# Side-chain changes in a minibinder against a Fis family regulator

## The starting interface

The starting design was a 67-residue, three-helix minibinder against a Fis family transcriptional regulator from Paraburkholderia. Nothing was tested in the laboratory: all structures and effects on binding are model predictions.

Target sequence: MPFQCITMLKLKGCIKNINRSMPQNRKKSLSGNQPRRKPLGKAELLPYTAAHVREQLLCWHLSLAAFKAGKGNGDLLAKLVKALYLTWYLQDAGFGAVKREVYLEAEGILDAAAHSASRDVWIIENADCRPIIEILDLHEQQLLCAPVFAVHEAESRVVRFARSERRAPW

Starting binder: ISGREIVLASEILEDVLAVARSKGISDEDVIYSMEKFMENRDEMSPEAARIIDFALKMLKQRVAREQ

Predicted structure:
């Protein structure tokens, strides 16, 4: 069973990194997408196309709709949480803004959904969707104007935050 | 489980699946191996167990949707 041996080694590496919270281990990577010294491609100097942005925003709104219908799942929850943190890091990079209270409200709603998910309940109430929609509206504007390299850098910051001991980026 | 932990679970799952696919291992076999891994929960912190358990839940949900 060569897979079982490989998986065990990989997961043990992941566990050791989690327990340290700020690993400098480059060996058994958990998904250490550490950017090297790489030149920017010309396409990365431009924003995503409007068609691409619309397609991405549709995916996020459909994820939220699934939770409103009680049909959420872990992948959709992760997608919404990542969008929240990515929006914050793009705002921090100078691309649009909403008040900090909106981030706190959206995080609280997603944290409650995460708590419910541990009990196999995959619902976000319709009344709770408002701050999440406000974040997604900002994120749409961010993706229309931020160069792709800035989005990729913000994505890297989300991953670094996830590996930290911090409870929230803000 | 927190938002930070969910992001980390998602990253761990993607990394595990990348390794498995490079070796021709099916998602169902990954599920089996992760379940066997979780039989040894006492070797990991509660935080680590929570994160791996969520990653396993995500993978099981994906496979169920593909059926």
């Amino acid at each position: 069973m060569p897979f079982q041996c490989i998986t065990m080694l990989k997961l043990k590496g992941c566990i050791k990194n989690i327990n340290r919270s700020m690993p400098q281990n480059r060996k058994k990577s958990l998904s250490g997408n550490q950017p090297r010294r790489k030149p920017l491609g010309k396409a990365e100097l431009l924003p995503y196309t409007a068609a691409h942005v619309r397609e991405q925003l549709l995916c996020w709104h459909l994820s939220l709709a699934a939770f409103k219908a009680g049909k959420g799942n872990g992948d959709l929850l992760a997608k919404l949480v990542k969008a929240l943190y990515l929006t914050w890091y793009l705002q921090d990079a100078g691309f649009g803004a909403v008040k900090r209270e909106v981030y706190l409200e959206a995080e609280g709603i997603l944290d409650a959904a995460a708590h419910s998910a541990s009990r196999d309940v995959w619902i976000i109430e319709n009344a709770d969707c408002r701050p999440i929609i406000e974040i997604l509206d900002l994120h749409e504007q961010q993706l229309l104007c931020a160069p792709v390299f800035a989005v990729h850098e913000a994505e890297s910051r989300v991953v670094r935050f996830a590996r930290s001991e911090r409870r929230a980026p803000w | 489980i927190s938002g930070r932990e969910i992001v980390l679970a998602s990253e761990i799952l993607e990394d595990v699946l990348a390794v498995a696919r490079s070796k021709g291992i099916s998602d169902e076999d990954v599920i089996y191996s992760m379940e066997k891994f979780m039989e040894n929960r006492d070797e990991m912190s509660p935080e680590a167990a929570r994160i791996i358990d969520f990653a396993l839940k995500m993978l099981k949900q994906r496979v169920a949707r593909e059926q």

In binder helix 1, R4 lay against target F161 and A162 and hydrogen-bonded to the backbone of A162 and S164. Binder I6 and V7 covered target L77, A78, K82, Y85, A114 and A162, while binder S10 and E11 made polar contacts with K82. Helix 3 ran across target N73, G74, D75 and W122, and binder V16 and F37 met target L11.

Each mutant was compared with the template, the best design up to that point, which was kept unless stated otherwise. Mutations always refer to the binder.

## Helix 2 and the front of helix 1

S33F was predicted to impair binding severely. The helix 2 serine had no stable target contact, whereas the phenylalanine reached target I18. This added hydrophobic contact did not explain the loss.

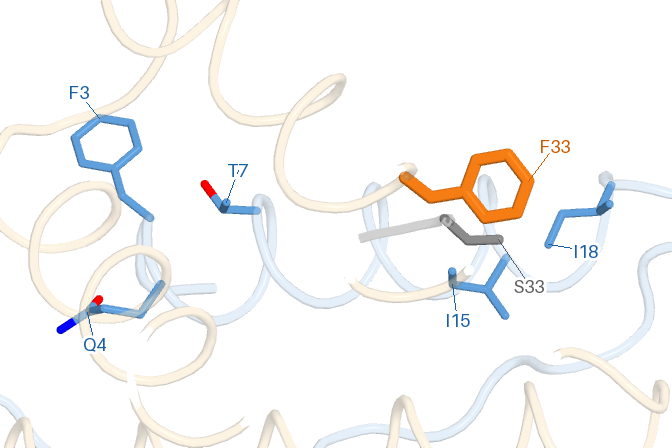
S33F near target I15 and I18, with the old side chain gray, the new one orange and target residues blue. Only one of the repeated predictions is pictured each time, with dashes for its possible hydrogen bonds; the text goes by what most predictions agree on, which may be fewer bonds.

The R4H, I25T mutant was a much poorer predicted binder, and it could not be placed reliably on the target. Histidine is too short to match arginine's reach and may have forfeited the hydrogen bonds to the target backbone. Binder I25, in a loop, had no lasting contact, but its mutation could also have contributed.

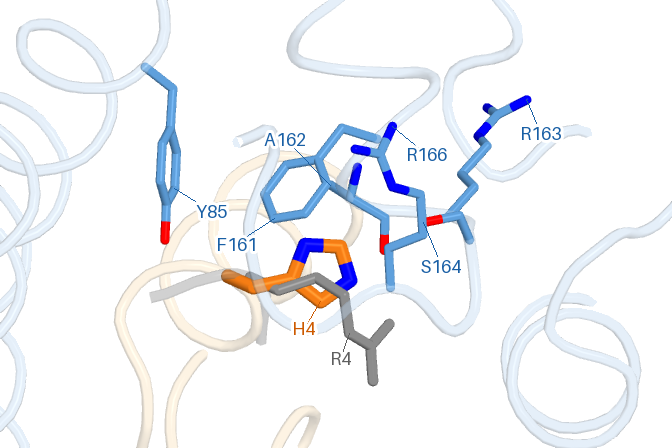
R4H, overlaid on the template's pose, beside target F161, A162 and S164.

R4F with E11N also greatly impaired predicted binding. The phenylalanine still lay against target F161 and A162, but its side chain could not supply arginine's hydrogen bonds. The shorter, neutral asparagine only grazed target K82 and A162, losing the salt bridge to K82 and the contact with V159. Either loss could have mattered.

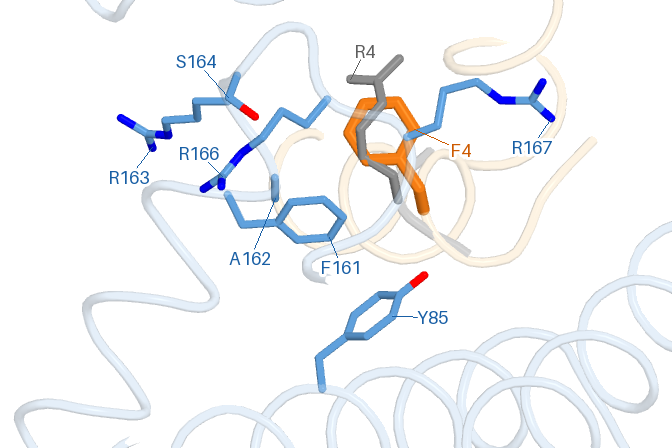
R4F beside target F161, A162 and S164.

## Helix 3 and the target surface around D75

E43Q and R65K together gave a poorer predicted binder. Position 43 had no persistent contact in either form. Binder R65 had formed a salt bridge with target D75, whereas lysine merely brushed target N73, suggesting that positive charge alone did not replace arginine's length and geometry.

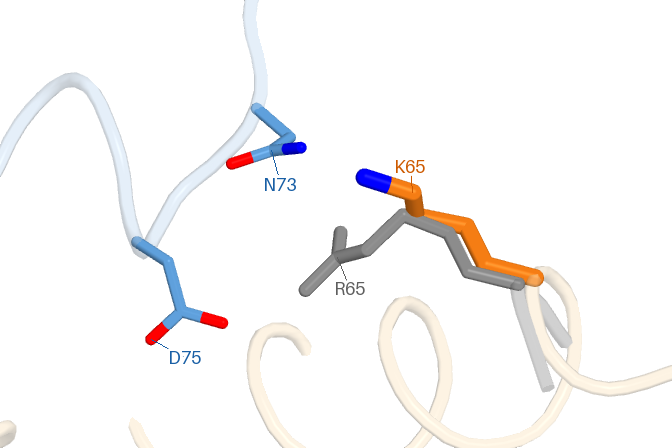
R65K near target N73 and D75.

M58F was predicted to impair binding. Methionine had rested on target G74 and D75, and phenylalanine kept only G74. Nearby, binder F54 traded target G74 and W122 for A117 and S118, so the rigid ring probably disturbed a fit that suited a flexible chain.

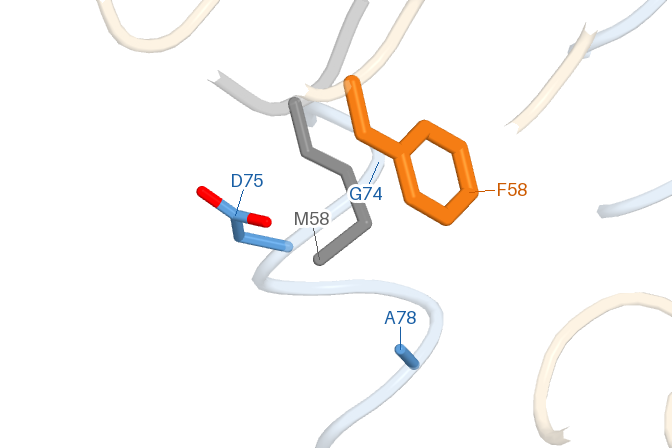
M58F beside target G74, D75 and A78.

## Helix 1 and the outlying positions

Combining I1Y with D29Y sharply impaired predicted binding. At the binder's N-terminus, tyrosine kept isoleucine's contact with target A114 and added S118, while position 29 went from no regular contact to skimming target Q4. Binder K57 lost target W122, but with contacts gained elsewhere, the size of the drop was unexplained.

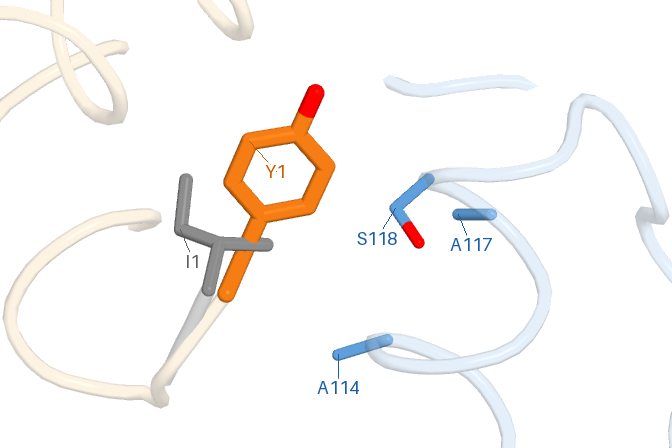
I1Y near target A114, A117 and S118.

S10L made a far poorer predicted binder, with no dependable binding pose. Serine had hydrogen-bonded to target K82. Leucine has no hydroxyl to do so, and its bulk may have crowded this part of the interface.

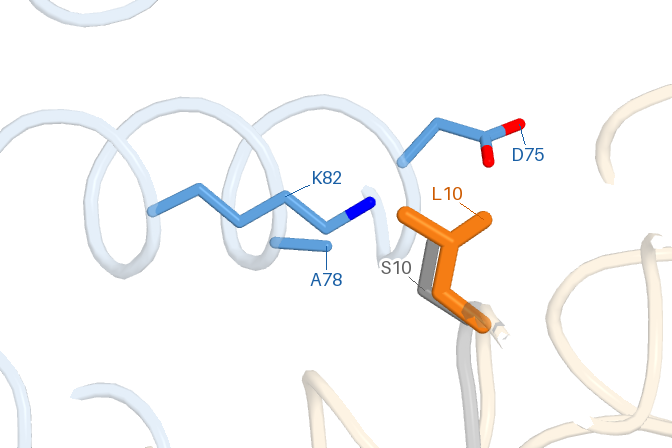
S10L, superimposed on the template's pose, near target D75, A78 and K82.

For D15E with Y32E, the model predicted severely impaired binding and left the binder's placement uncertain. Neither original residue, in helix 1 and helix 2 respectively, had held a target contact. Replacing an aromatic ring with a charge might have disturbed the binder's own fold.

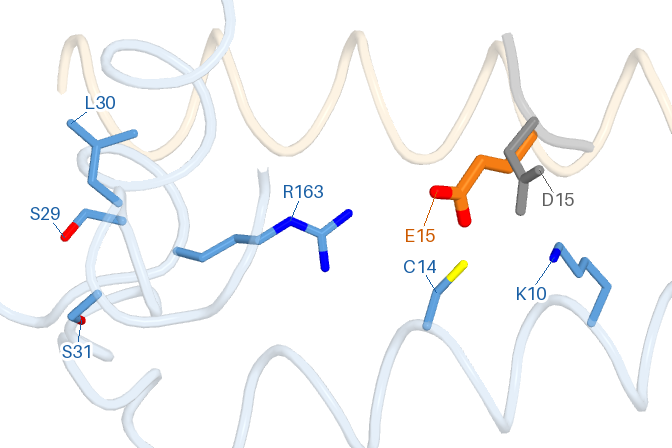
D15E with target K10, C14 and R163.

The I25P, Y32H mutant was likewise a much poorer predicted binder. Neither position engaged the target consistently before or after, so the contacts offered no explanation. Proline may have strained the loop, or histidine may have been a poor structural substitute for tyrosine.

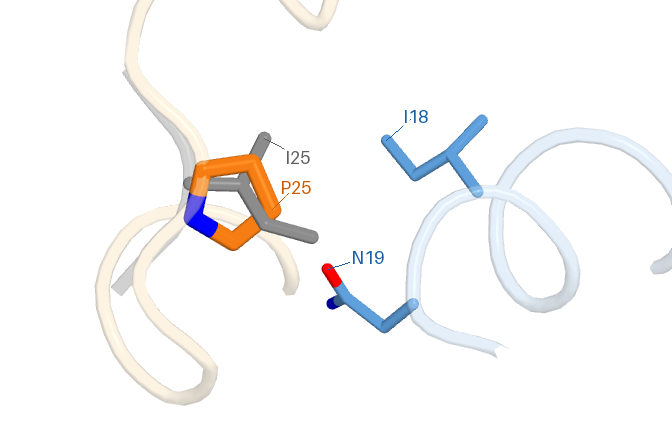
I25P near target I18 and N19, with the old binder overlaid on the new pose.

D29T with I52M was predicted to improve binding, and this mutant became the template. Position 29 remained without a stable contact, and in helix 3 methionine gave up isoleucine's faint touch on target L11. The contacts did not account for the gain, and neither mutation could be credited alone.

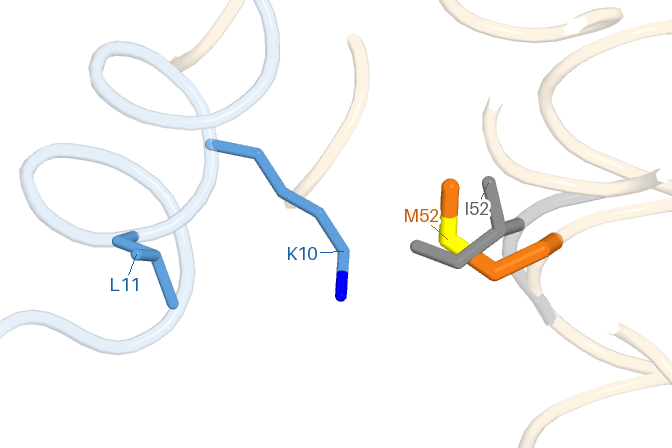
I52M near target K10 and L11.

On this new template, S33F gave a poorer predicted binder. As before, the ring reached target I18 where serine had made no lasting contact, and the reason for the penalty remained unclear.

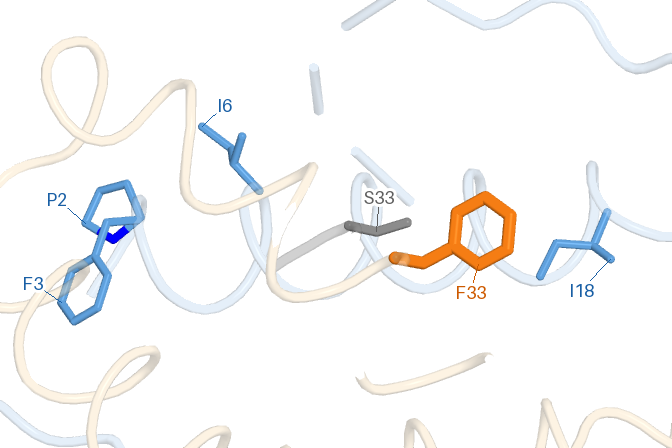
S33F with target F3, I6 and I18.

L8F paired with K36F impaired predicted binding. Leucine had lightly touched target A162 and R163, and its replacement lay against target Q4 and R163. Position 36 held no contact either way, so swapping its charge for a ring may have added hydrophobic surface without a partner.

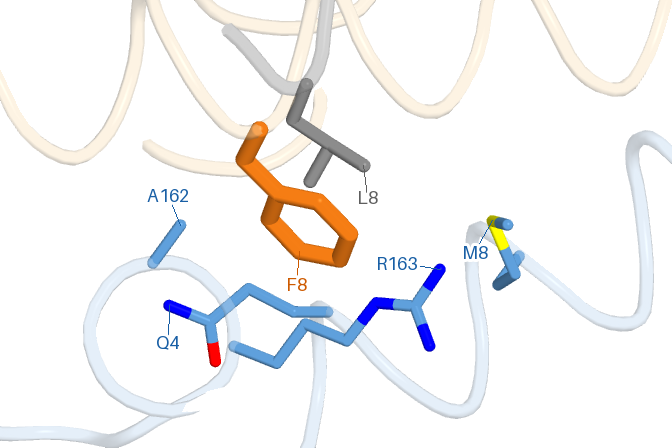
L8F among target Q4, M8, A162 and R163.

G3L yielded a better predicted binder and was carried forward as the template. Glycine, near the start of helix 1, had only grazed target V81, Y85 and D111. Leucine nestled against these and also target E107 and L110, although binder I1 lost target A114. The side chain probably filled a partly hydrophobic hollow that glycine had left empty, and leucine also favors a helix more than glycine does.

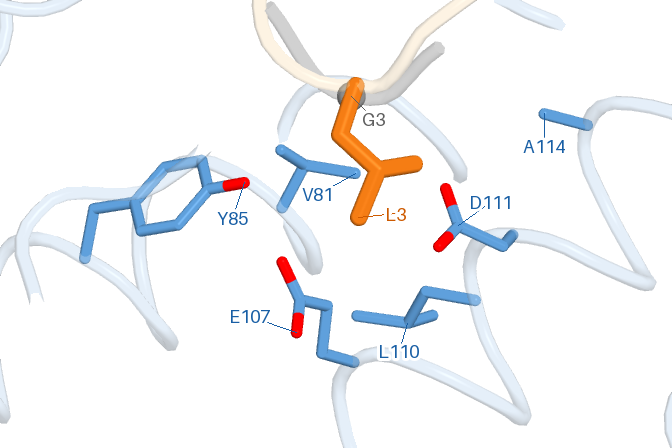
G3L among target V81, Y85, E107, L110 and D111.

## The target's K82 patch and the interface rim

E11F with S33P left predicted binding about the same. Phenylalanine exchanged glutamate's salt bridge to target K82 for packing against K82, V158, V159 and A162. Proline met target I15 and I18, and binder D15 gained a salt bridge to target R163, while binder L3 lost target Y85. These changes may have offset one another.

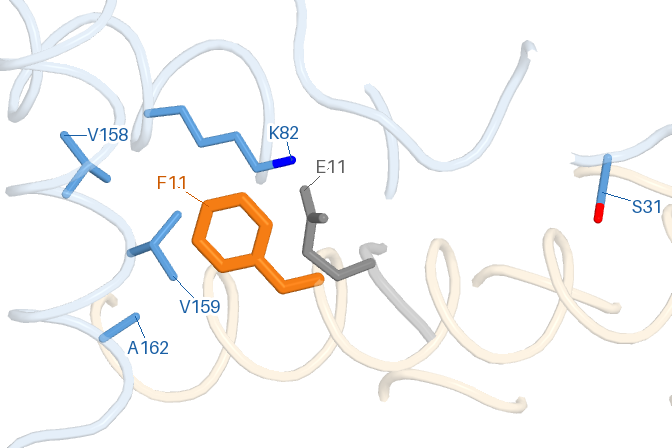
E11F beside target K82, V158, V159 and A162.

Pairing E11F with A48L also made little predicted difference. The ring covered the same patch in place of the salt bridge, and position 48 in helix 3 had no persistent contact as alanine or leucine. The pose shifted, and binder L3 again lost target Y85.

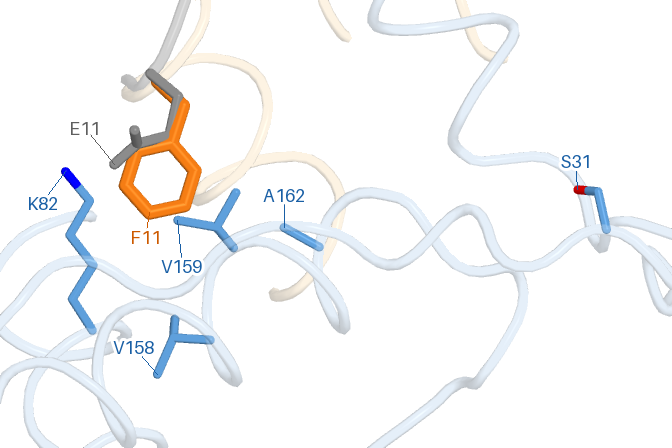
E11F with target K82, V158, V159 and A162.

The S33P, N40G mutant was a poorer predicted binder. Proline now just brushed target C14, and position 40 stayed without a regular contact. Both new residues tend to destabilize helices, so together they may have weakened helix 2.

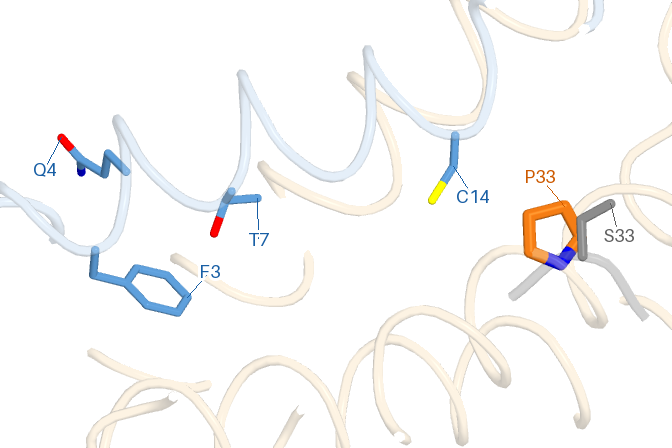
S33P near target F3, T7 and C14.

N40G with A48L had no appreciable effect on predicted binding. Position 40 again held no contact, while leucine reached target T7 in a shifted pose and binder E47 met target F3. These additions near the target's N-terminus brought no net benefit.

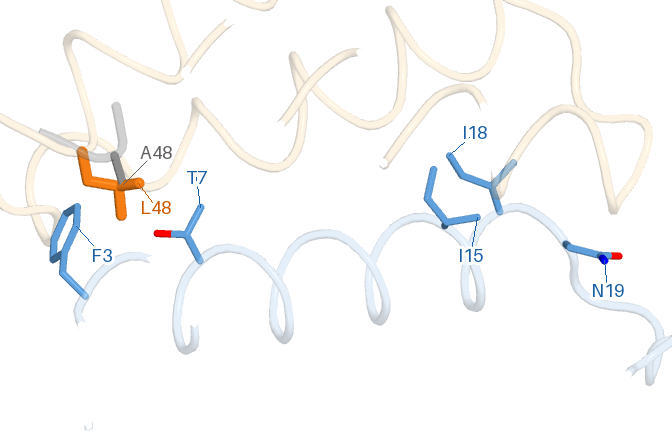
A48L near target F3, T7 and I18.

E11F alone left predicted binding essentially unchanged. The ring again lay across target K82, V158, V159 and A162, and binder L3 lost target Y85. The salt bridge was therefore replaceable, probably because broader hydrophobic packing compensated for it.

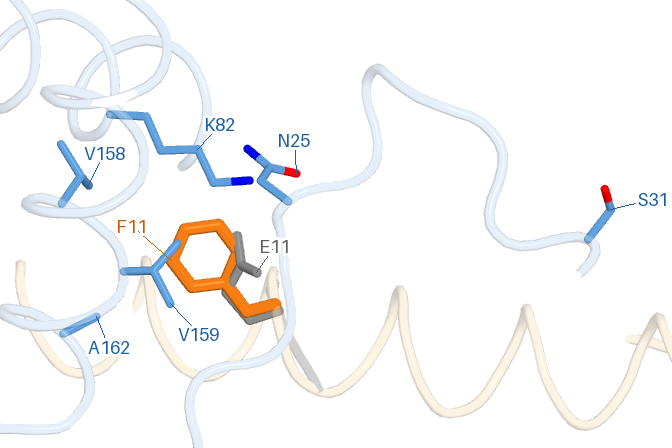
E11F against target K82, V158, V159 and A162.

## What this target wants from a binder

The best design carried G3L, D29T and I52M. It was a better predicted binder than the starting design, and its interface was modelled with confidence.

Final binder: ISLREIVLASEILEDVLAVARSKGISDETVIYSMEKFMENRDEMSPEAARIMDFALKMLKQRVAREQ

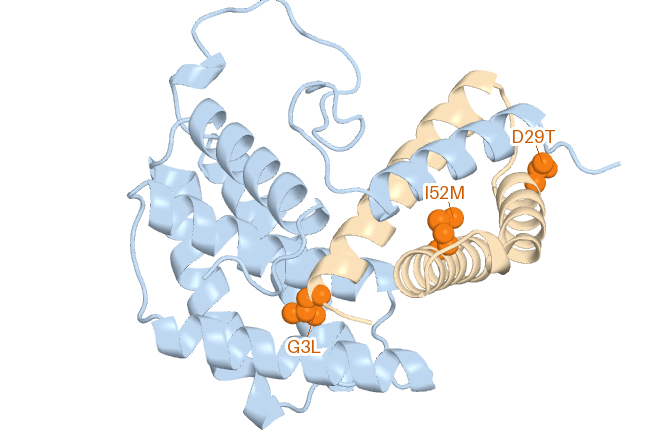
The final complex, with the target pale blue, the binder pale orange and side chains that differ from the start as orange spheres.

The predictions favored an interface carried by binder helices 1 and 3. In helix 1, they favored leucine at position 3, in the hollow by target V81, Y85 and L110, alongside the aliphatic I6 and V7, which were never varied. Position 10 suited a small polar side chain able to hydrogen-bond to target K82, and position 11 accepted either glutamate or phenylalanine. Arginine at position 4, bonding to the target backbone at A162 and S164, appeared worth keeping, although it was only changed alongside other mutations.

In helix 3, the predictions favored flexible methionine at position 58, over target G74 and D75, with binder F54 against target W122. Binder R62 and R65 supplied salt bridges to target D75, though R62 was never mutated and R65 never on its own.

The predictions argued against leucine at position 10 and phenylalanine at positions 33 and 58. Paired mutations also suggested caution in replacing binder I25 or Y32, despite their lack of stable contacts. Extra bulk was predicted to pay off where it filled space beside the main interface, but not where it simply reached toward the target's N-terminal segment.